# Mutating a nanobody against a Brevibacillus DUF4258 protein

The starting design is a 115-residue nanobody that sits across the strands of a DUF4258 domain-containing protein from Brevibacillus, reaching nearby loops and a helix. All structures and binding changes described here are computational predictions, not experimental observations.

Target sequence: MQLLIMKHVRERMAERCITHDDVVTTIQNGHVVEAKEGRSVYTHGIIRVVATVHNNEMIVVFTVTYVSSYNRKAEALVMKLKITITEAYKILRNQDEETPP

Starting nanobody: QVQLQESGGGLVQAGGSLRLSCAASGSTIKDDLLTWYRQAPGKQREWVATMDDEGEKYYASSVEGRFTLSRDNAKNTVYLQMNSLKPEDTAVYYCNLEADDEAYWGQGTQVTVSS

Predicted complex (target, then binder):
């Protein structure tokens, strides 16, 4: 099974501190809901992935986002600390690693 | 408005070749995901090949080595070169363009491979 993540999706992932492993984990372990045009929405923890599976040979990832509540936390940090959104996500992701669920 | 037009289908003997074209208007093809699907009568639509937004090319195992994608950016067109055609390649071939939240489809072009 090959994973294709489009360039613009990878760039947005980097800006939001979302890793390739986050995407793999979400697809492997997430809740799945079928959507339009053969797409599926995978949700695992804070991460949501929209993807299509081709012939059980390849997965094409169209969108990778955080859930809304996580985005709001990042935006609050931007406002509070006067930092970039990337820096805010980096802080949140580091906190998640230091205080596992 | 994005529109896609497939062309290049037809009747060919097994072992022959055809080149399909997918010309786009209303969008720049190189910035999006362009995919060829095919559908034979009584079967589900199946993935054939994809060119991504970096120009990387991906093929279904059933066509790899026989089919080749290429792109002409000046004409905003992607081509599917189909060599060593087999009767099982007989289908209507559709191009599909996927941008962010939208997917666009052509009307399809018939490919018939006779033995």

Numbering runs sequentially along each chain, without an antibody scheme. Binder Leu33 in CDR1 rests on target Met6 and Phe62. In CDR2, Asp52 and Tyr58 meet target Leu4, Asp53 hydrogen-bonds to target Lys7 and His8, and Glu54 forms a salt bridge with target Arg10. Glu98 in CDR3 pairs with target Arg39, while framework residues Tyr37, Trp47 and Ser61 hold the target's stretch from His54 to Met58.

Each variant is built on, and compared with, the best design so far, called the parent sequence.

## Tyr58→Phe and Glu98→Tyr

This variant may well bind more tightly than the starting design, the model predicts. Phe58 keeps its packing on target Leu4 and Met58 without the hydroxyl. Tyr98 gives up the salt bridge and lies against target Arg39 and Phe62. An aromatic ring may suit that pair better than a carboxylate, though either mutation could supply the gain. Both are carried forward.

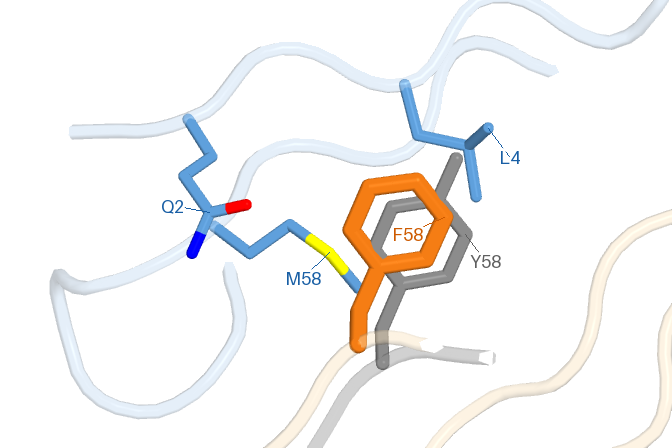
Tyr58→Phe, with the old side chain in gray, the new one in orange, and target Gln2, Leu4 and Met58 in blue. Each close-up shows one of several predicted models, with close polar atoms joined by dashes; some don't hold up in repeat predictions, and the text doesn't count them.

## Asp53→Glu and Ala103→Ser

This form of the binder is predicted to grip about as tightly as the parent sequence. Glu53 keeps the contacts with target Met6 and Lys7 and adds a hydrogen bond to target His8 that the parent lacks. Ser103 in CDR3, like alanine, only grazes target Glu37. Neither mutation is kept.

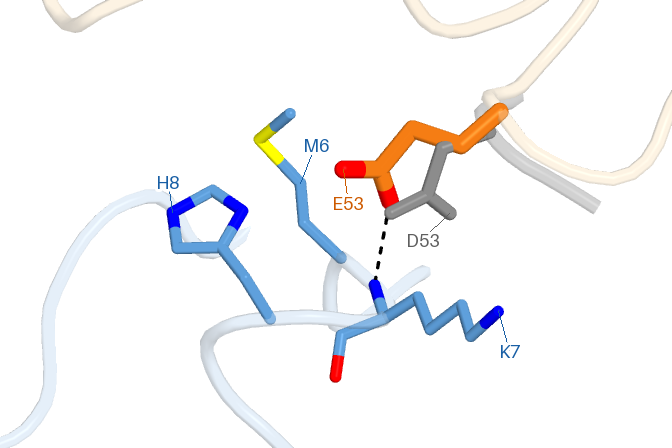
Asp53→Glu beside target Met6, Lys7 and His8.

## Leu33→Ile and Asp53→Thr

In silico, these mutations should lower affinity sharply. Both original residues touch target Met6, and Asp53 bonds to the backbone of target Lys7, but the variant cannot be placed reliably. Both replacements branch close to the backbone and may fit this spot poorly.

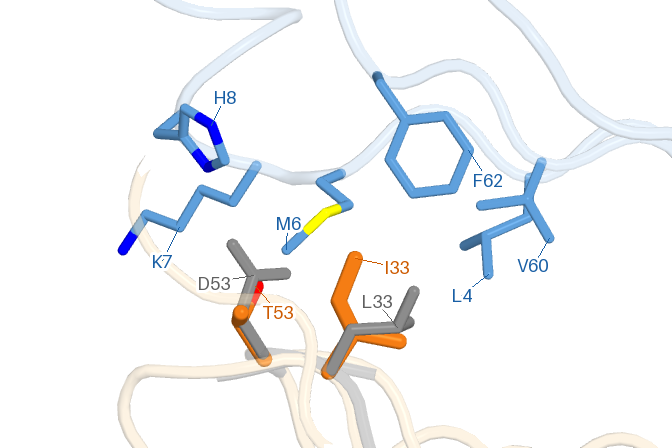
Leu33→Ile and Asp53→Thr laid onto the parent's pose, near target Met6, Lys7 and Phe62.

## Asp32→Glu, Leu33→Glu and Asp53→Asn

Predicted binding trails far behind that of the parent sequence, and no dependable pose emerges. Binder Asp32 has no steady contact to lose. Likelier causes are the charge at binder position 33, where leucine meets nonpolar target Met6, or a weaker bond from neutral Asn53 to the target backbone.

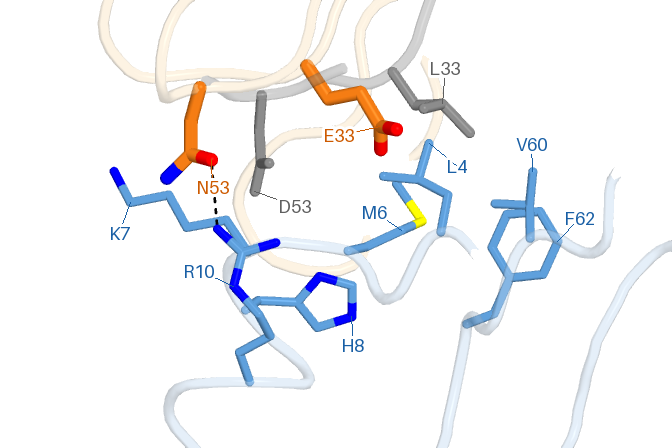
Leu33→Glu and Asp53→Asn near target Met6, Lys7, Arg10 and Phe62.

## Leu33→Phe and Tyr98→Phe

Two phenylalanines enter the binder, and the computed outcome is a decline in binding. Phe33 reaches target Leu4 and Val60 as well as Met6, while Phe98 touches target Met6 along with Arg39 and Phe62. Wider contact need not mean a better fit, and these contacts do not explain the loss.

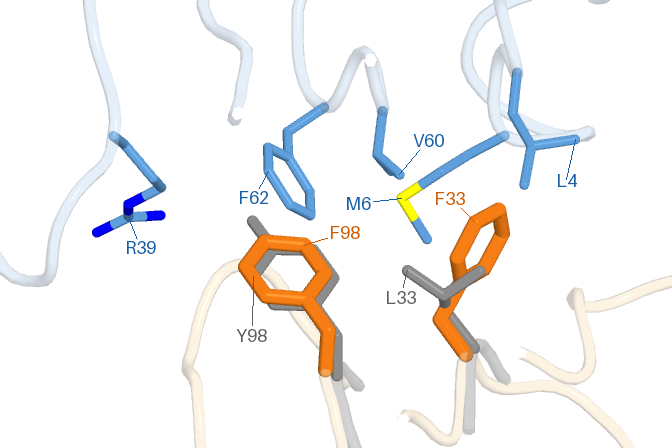
Leu33→Phe and Tyr98→Phe among target Leu4, Met6, Arg39, Val60 and Phe62.

## Leu33→Trp, Glu54→Arg and Phe58→Trp

The modelled interface is plausibly far less stable, with no convincing placement of the binder. Arg54 puts a positive charge where glutamate pairs with target Arg10 and touches Lys7. The tryptophans may also be too bulky for the sites on target Met6, Leu4 and Met58.

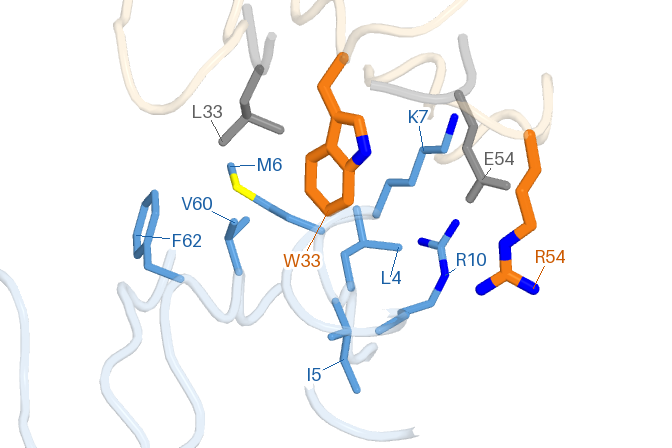
Leu33→Trp and Glu54→Arg near target Met6, Lys7, Arg10 and Phe62.

## Leu33→Phe and Asp52→Trp

By prediction, this variant may well bind far less tightly than the parent sequence. Large rings replace side chains resting on target Met6 and Leu4, and the pose becomes uncertain. An earlier variant retains a pose with Phe33, which suggests crowding by Trp52 or by the two rings together.

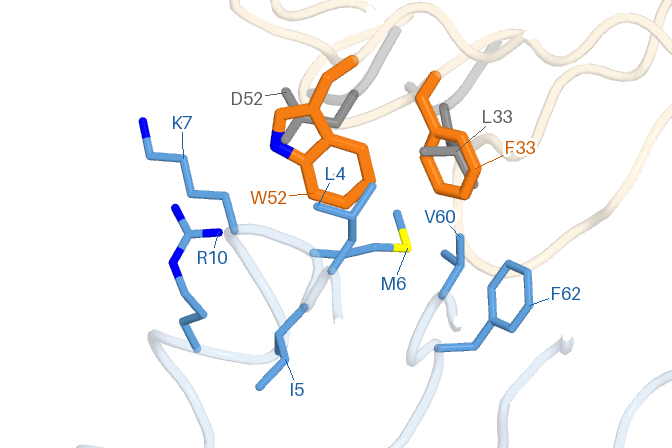
Leu33→Phe and Asp52→Trp near target Leu4, Met6 and Phe62.

## Leu33→Ile and Asp101→Asn

This form is expected to grip much less tightly, and its position on the target is unresolved. Asp101 in CDR3 only brushes target Arg39, whereas binder Leu33 sits against target Met6. A second large loss with Ile33 suggests that leucine's shape matters, although removing the charge could contribute.

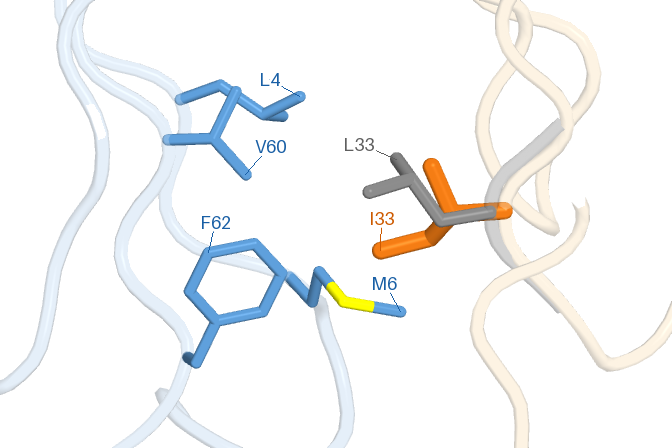
Leu33→Ile laid onto the parent's pose, beside target Leu4, Met6, Val60 and Phe62.

## Leu33→Met and Tyr98→Leu

In silico, this pair should greatly lower affinity. No trustworthy pose remains to show what becomes of the packing on target Met6, Arg39 and Phe62. Both replacements are nonpolar, so hydrophobicity alone seems insufficient here.

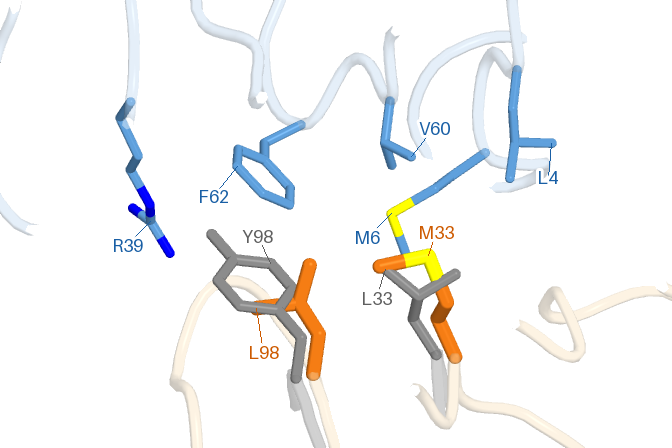
Leu33→Met and Tyr98→Leu near target Met6, Arg39 and Phe62.

## Ile29→Leu, Asp52→Ser and Ala103→Gly

Predicted binding surpasses that of the parent sequence. The mutated sites keep their roles: position 29 in CDR1 makes no steady contact, Ser52 rests on target Leu4, and Gly103 skims target Glu37.

Elsewhere, binder Thr50, Phe58 and Tyr98 gain contacts with target Met58, Gln2 and Met6, respectively, while binder Asp53 stops packing against target Lys7. A small, neutral residue beside target Leu4 may let the surfaces settle together, but no mutation can be credited alone. All three join the parent sequence.

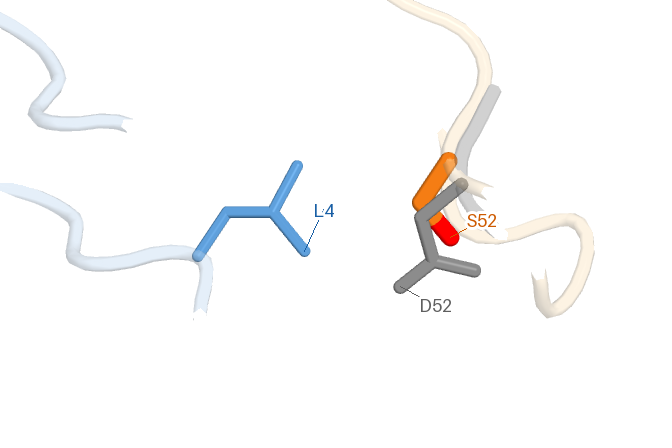
Asp52→Ser beside target Leu4.

## Ser52→Lys, Phe58→Tyr and Tyr98→Arg

With these mutations, the computed outcome is a steep decline in binding. Tyr58 keeps phenylalanine's contacts, but Lys52 lies near target Arg10 and Arg98 near target Arg39, so repulsion is a likely cause. Binder Asp53 also loses its hold on target Met6 and the Lys7 backbone, and binder Thr50 leaves target Met58.

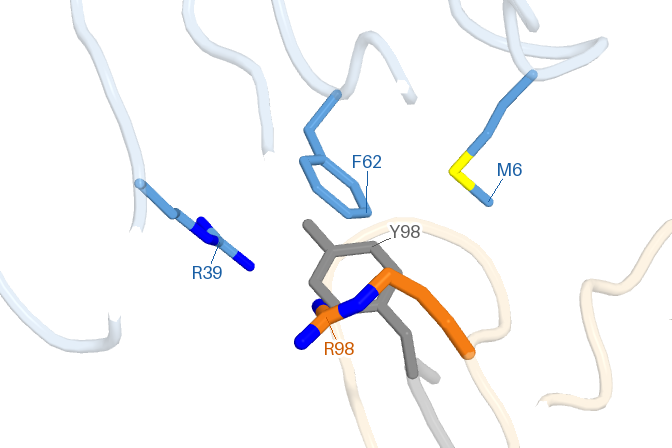
Tyr98→Arg beside target Met6, Arg39 and Phe62.

## Phe58→Ile and Gly103→Tyr

The modelled interface is plausibly about as stable as before. Ile58 still meets target Gln2, Leu4 and Met58, and Tyr103 now leans on target Glu37 and Arg39, but binder Thr50 loses target Met58. Either position 58 can do without a ring or the effects cancel. The parent sequence stays.

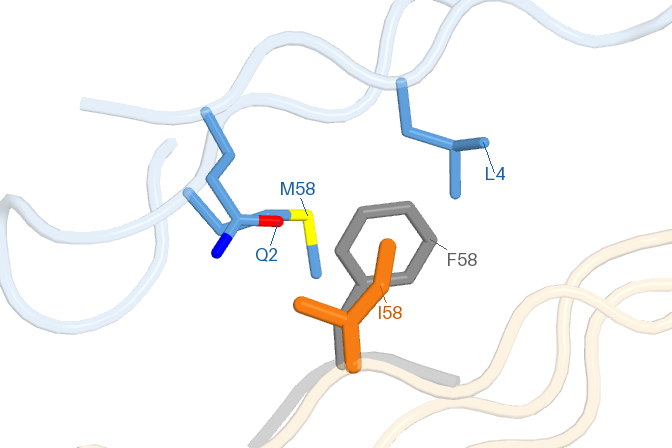
Phe58→Ile beside target Gln2, Leu4 and Met58.

## Phe58→Tyr, Tyr98→Glu and Ala99→Val

In the model, this variant may well bind less tightly than the parent sequence. Tyr58 loses target Gln2, and Glu98 recovers the salt bridge to target Arg39 but leaves target Met6. Binder position 99 has no steady contact either way. Restoring the starting residues at 58 and 98 seems to cost more in packing than the salt bridge returns.

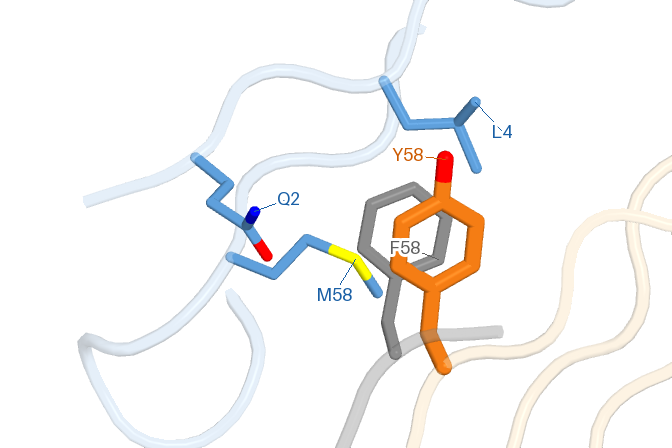
Phe58→Tyr beside target Gln2, Leu4 and Met58.

## Asp53→Glu and Tyr98→Phe

This form is predicted to grip less tightly. Glu53 adds packing against target Lys7, but Phe98 loses target Arg39 and binder Trp47 loses target Glu57. Glu53 appears earlier in a neutral variant, whereas both variants with Phe98 decline, hinting that the tyrosine hydroxyl matters even though no hydrogen bond from it is seen.

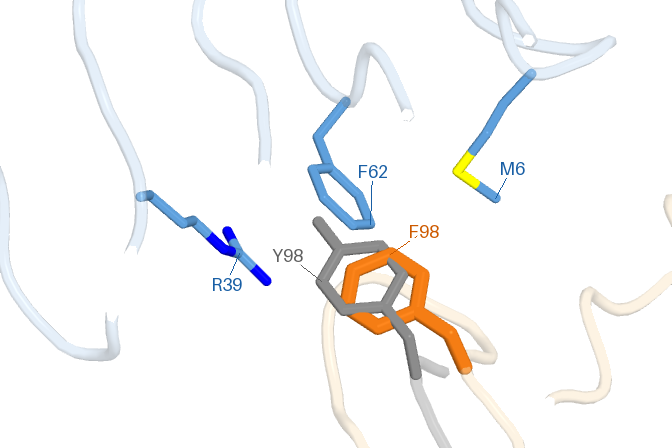
Tyr98→Phe beside target Met6, Arg39 and Phe62.

## Phe58→Ala and Tyr98→Gly

In silico, these mutations should lower affinity drastically, and the binder finds no reliable placement. Removing both rings probably leaves too little surface to cover target Gln2, Leu4 and Met58 at one site and target Met6, Arg39 and Phe62 at the other.

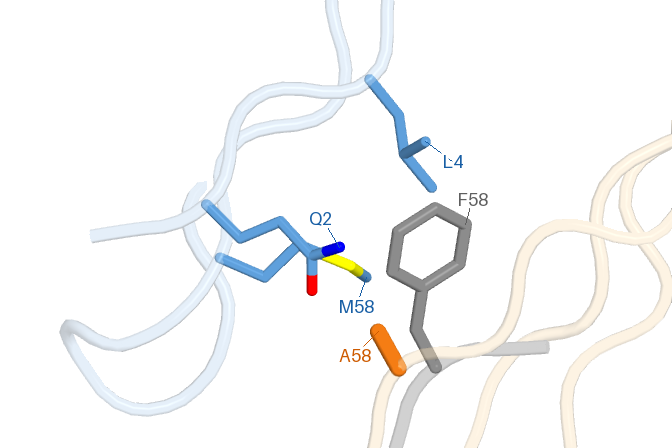
Phe58→Ala with target Gln2, Leu4 and Met58.

## Asp53→Glu, Phe58→Tyr and Tyr98→Glu

Expected binding falls far short of the parent's. Glu53 adds packing on target Lys7, and Tyr58 keeps its neighbors. Glu98, however, touches only target Phe62, losing Met6 and Arg39 with no salt bridge in return. An unpaired charge against a nonpolar ring may account for much of the loss.

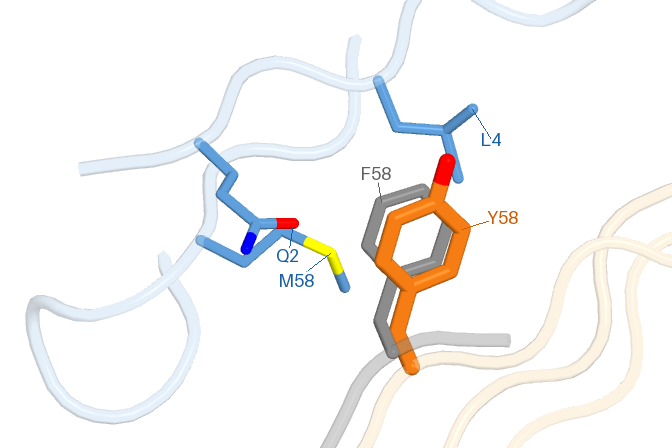
Phe58→Tyr with target Gln2, Leu4 and Met58.

## Asp32→Lys and Lys57→Leu

CDR1 and CDR2 each take a mutation, and the computed outcome is improved binding. Neither position contacts the target steadily before or after, so the contacts offer no explanation. An indirect effect on loop shape or charge distribution is possible. Both mutations are carried forward.

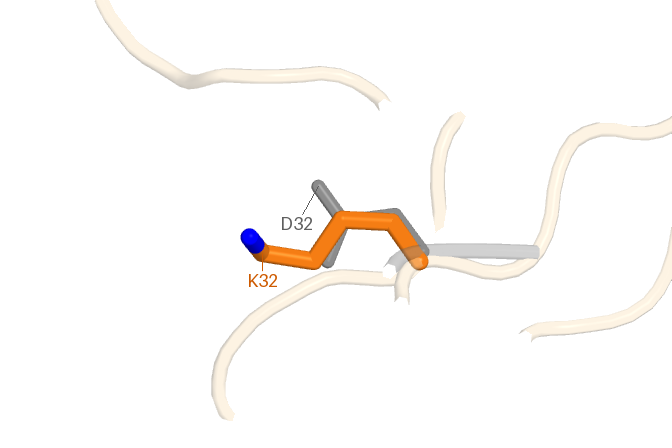
Asp32→Lys, with no target residue close enough to be drawn.

## Phe58→Leu and Tyr59→Leu

The modelled interface is plausibly less stable. Leu58 keeps target Leu4 and Met58 but no longer reaches Gln2, while binder position 59 only brushes target Glu37 or other distant residues not at all, and grazes target Glu57 both before and after. Reduced coverage or altered support for CDR2 could be responsible. Neither mutation is kept.

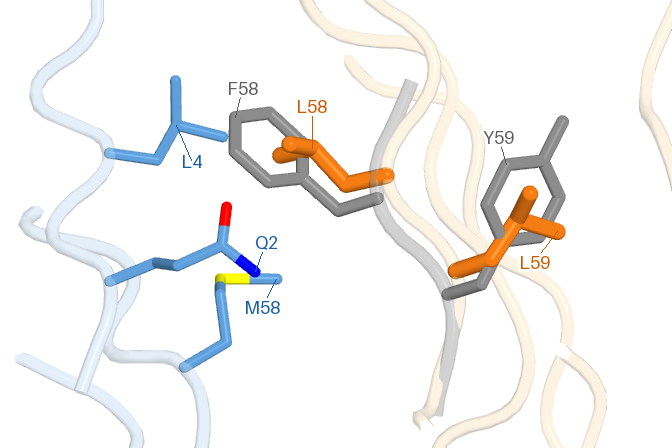
Phe58→Leu and Tyr59→Leu near target Gln2, Leu4 and Met58.

## The resulting design

Best sequence overall: QVQLQESGGGLVQAGGSLRLSCAASGSTLKDKLLTWYRQAPGKQREWVATMSDEGELFYASSVEGRFTLSRDNAKNTVYLQMNSLKPEDTAVYYCNLYADDEGYWGQGTQVTVSS

It carries Ile29→Leu, Asp32→Lys, Asp52→Ser, Lys57→Leu, Tyr58→Phe, Glu98→Tyr and Ala103→Gly. Its predicted binding is far better than that of the starting design, with moderate confidence in the modelled interface.

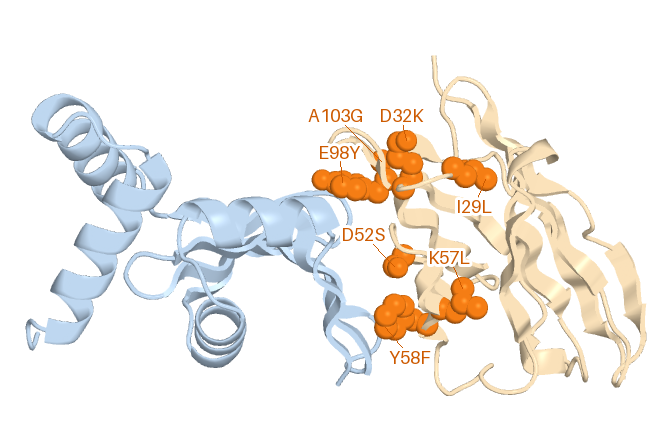
The whole final complex, with the target in pale blue, the binder in pale orange, and side chains that differ from the start as orange spheres.

## What this target wants from a binder

The predictions favor well-fitted packing over target Leu4, Met6, Met58 and Phe62. On the binder, that means leucine at 33, tyrosine at 98, a small neutral residue such as serine at 52, and phenylalanine, or perhaps isoleucine, at 58. Since mutations always come in groups, these preferences are inferences.

Around that core, the favored design keeps binder Asp53 bonded to the backbone of target Lys7, and binder Glu54 paired with target Arg10. Framework Tyr37, Trp47 and Ser61, never varied, hold the target's His54 to Met58 stretch. Binder Lys32 and Leu57 are favored together despite making no steady contact.

The predictions argue against replacing binder Leu33, adding bulk at 52, stripping the rings from 58 and 98 together, putting a charge at 98, or placing positive side chains near target Arg10 and Arg39.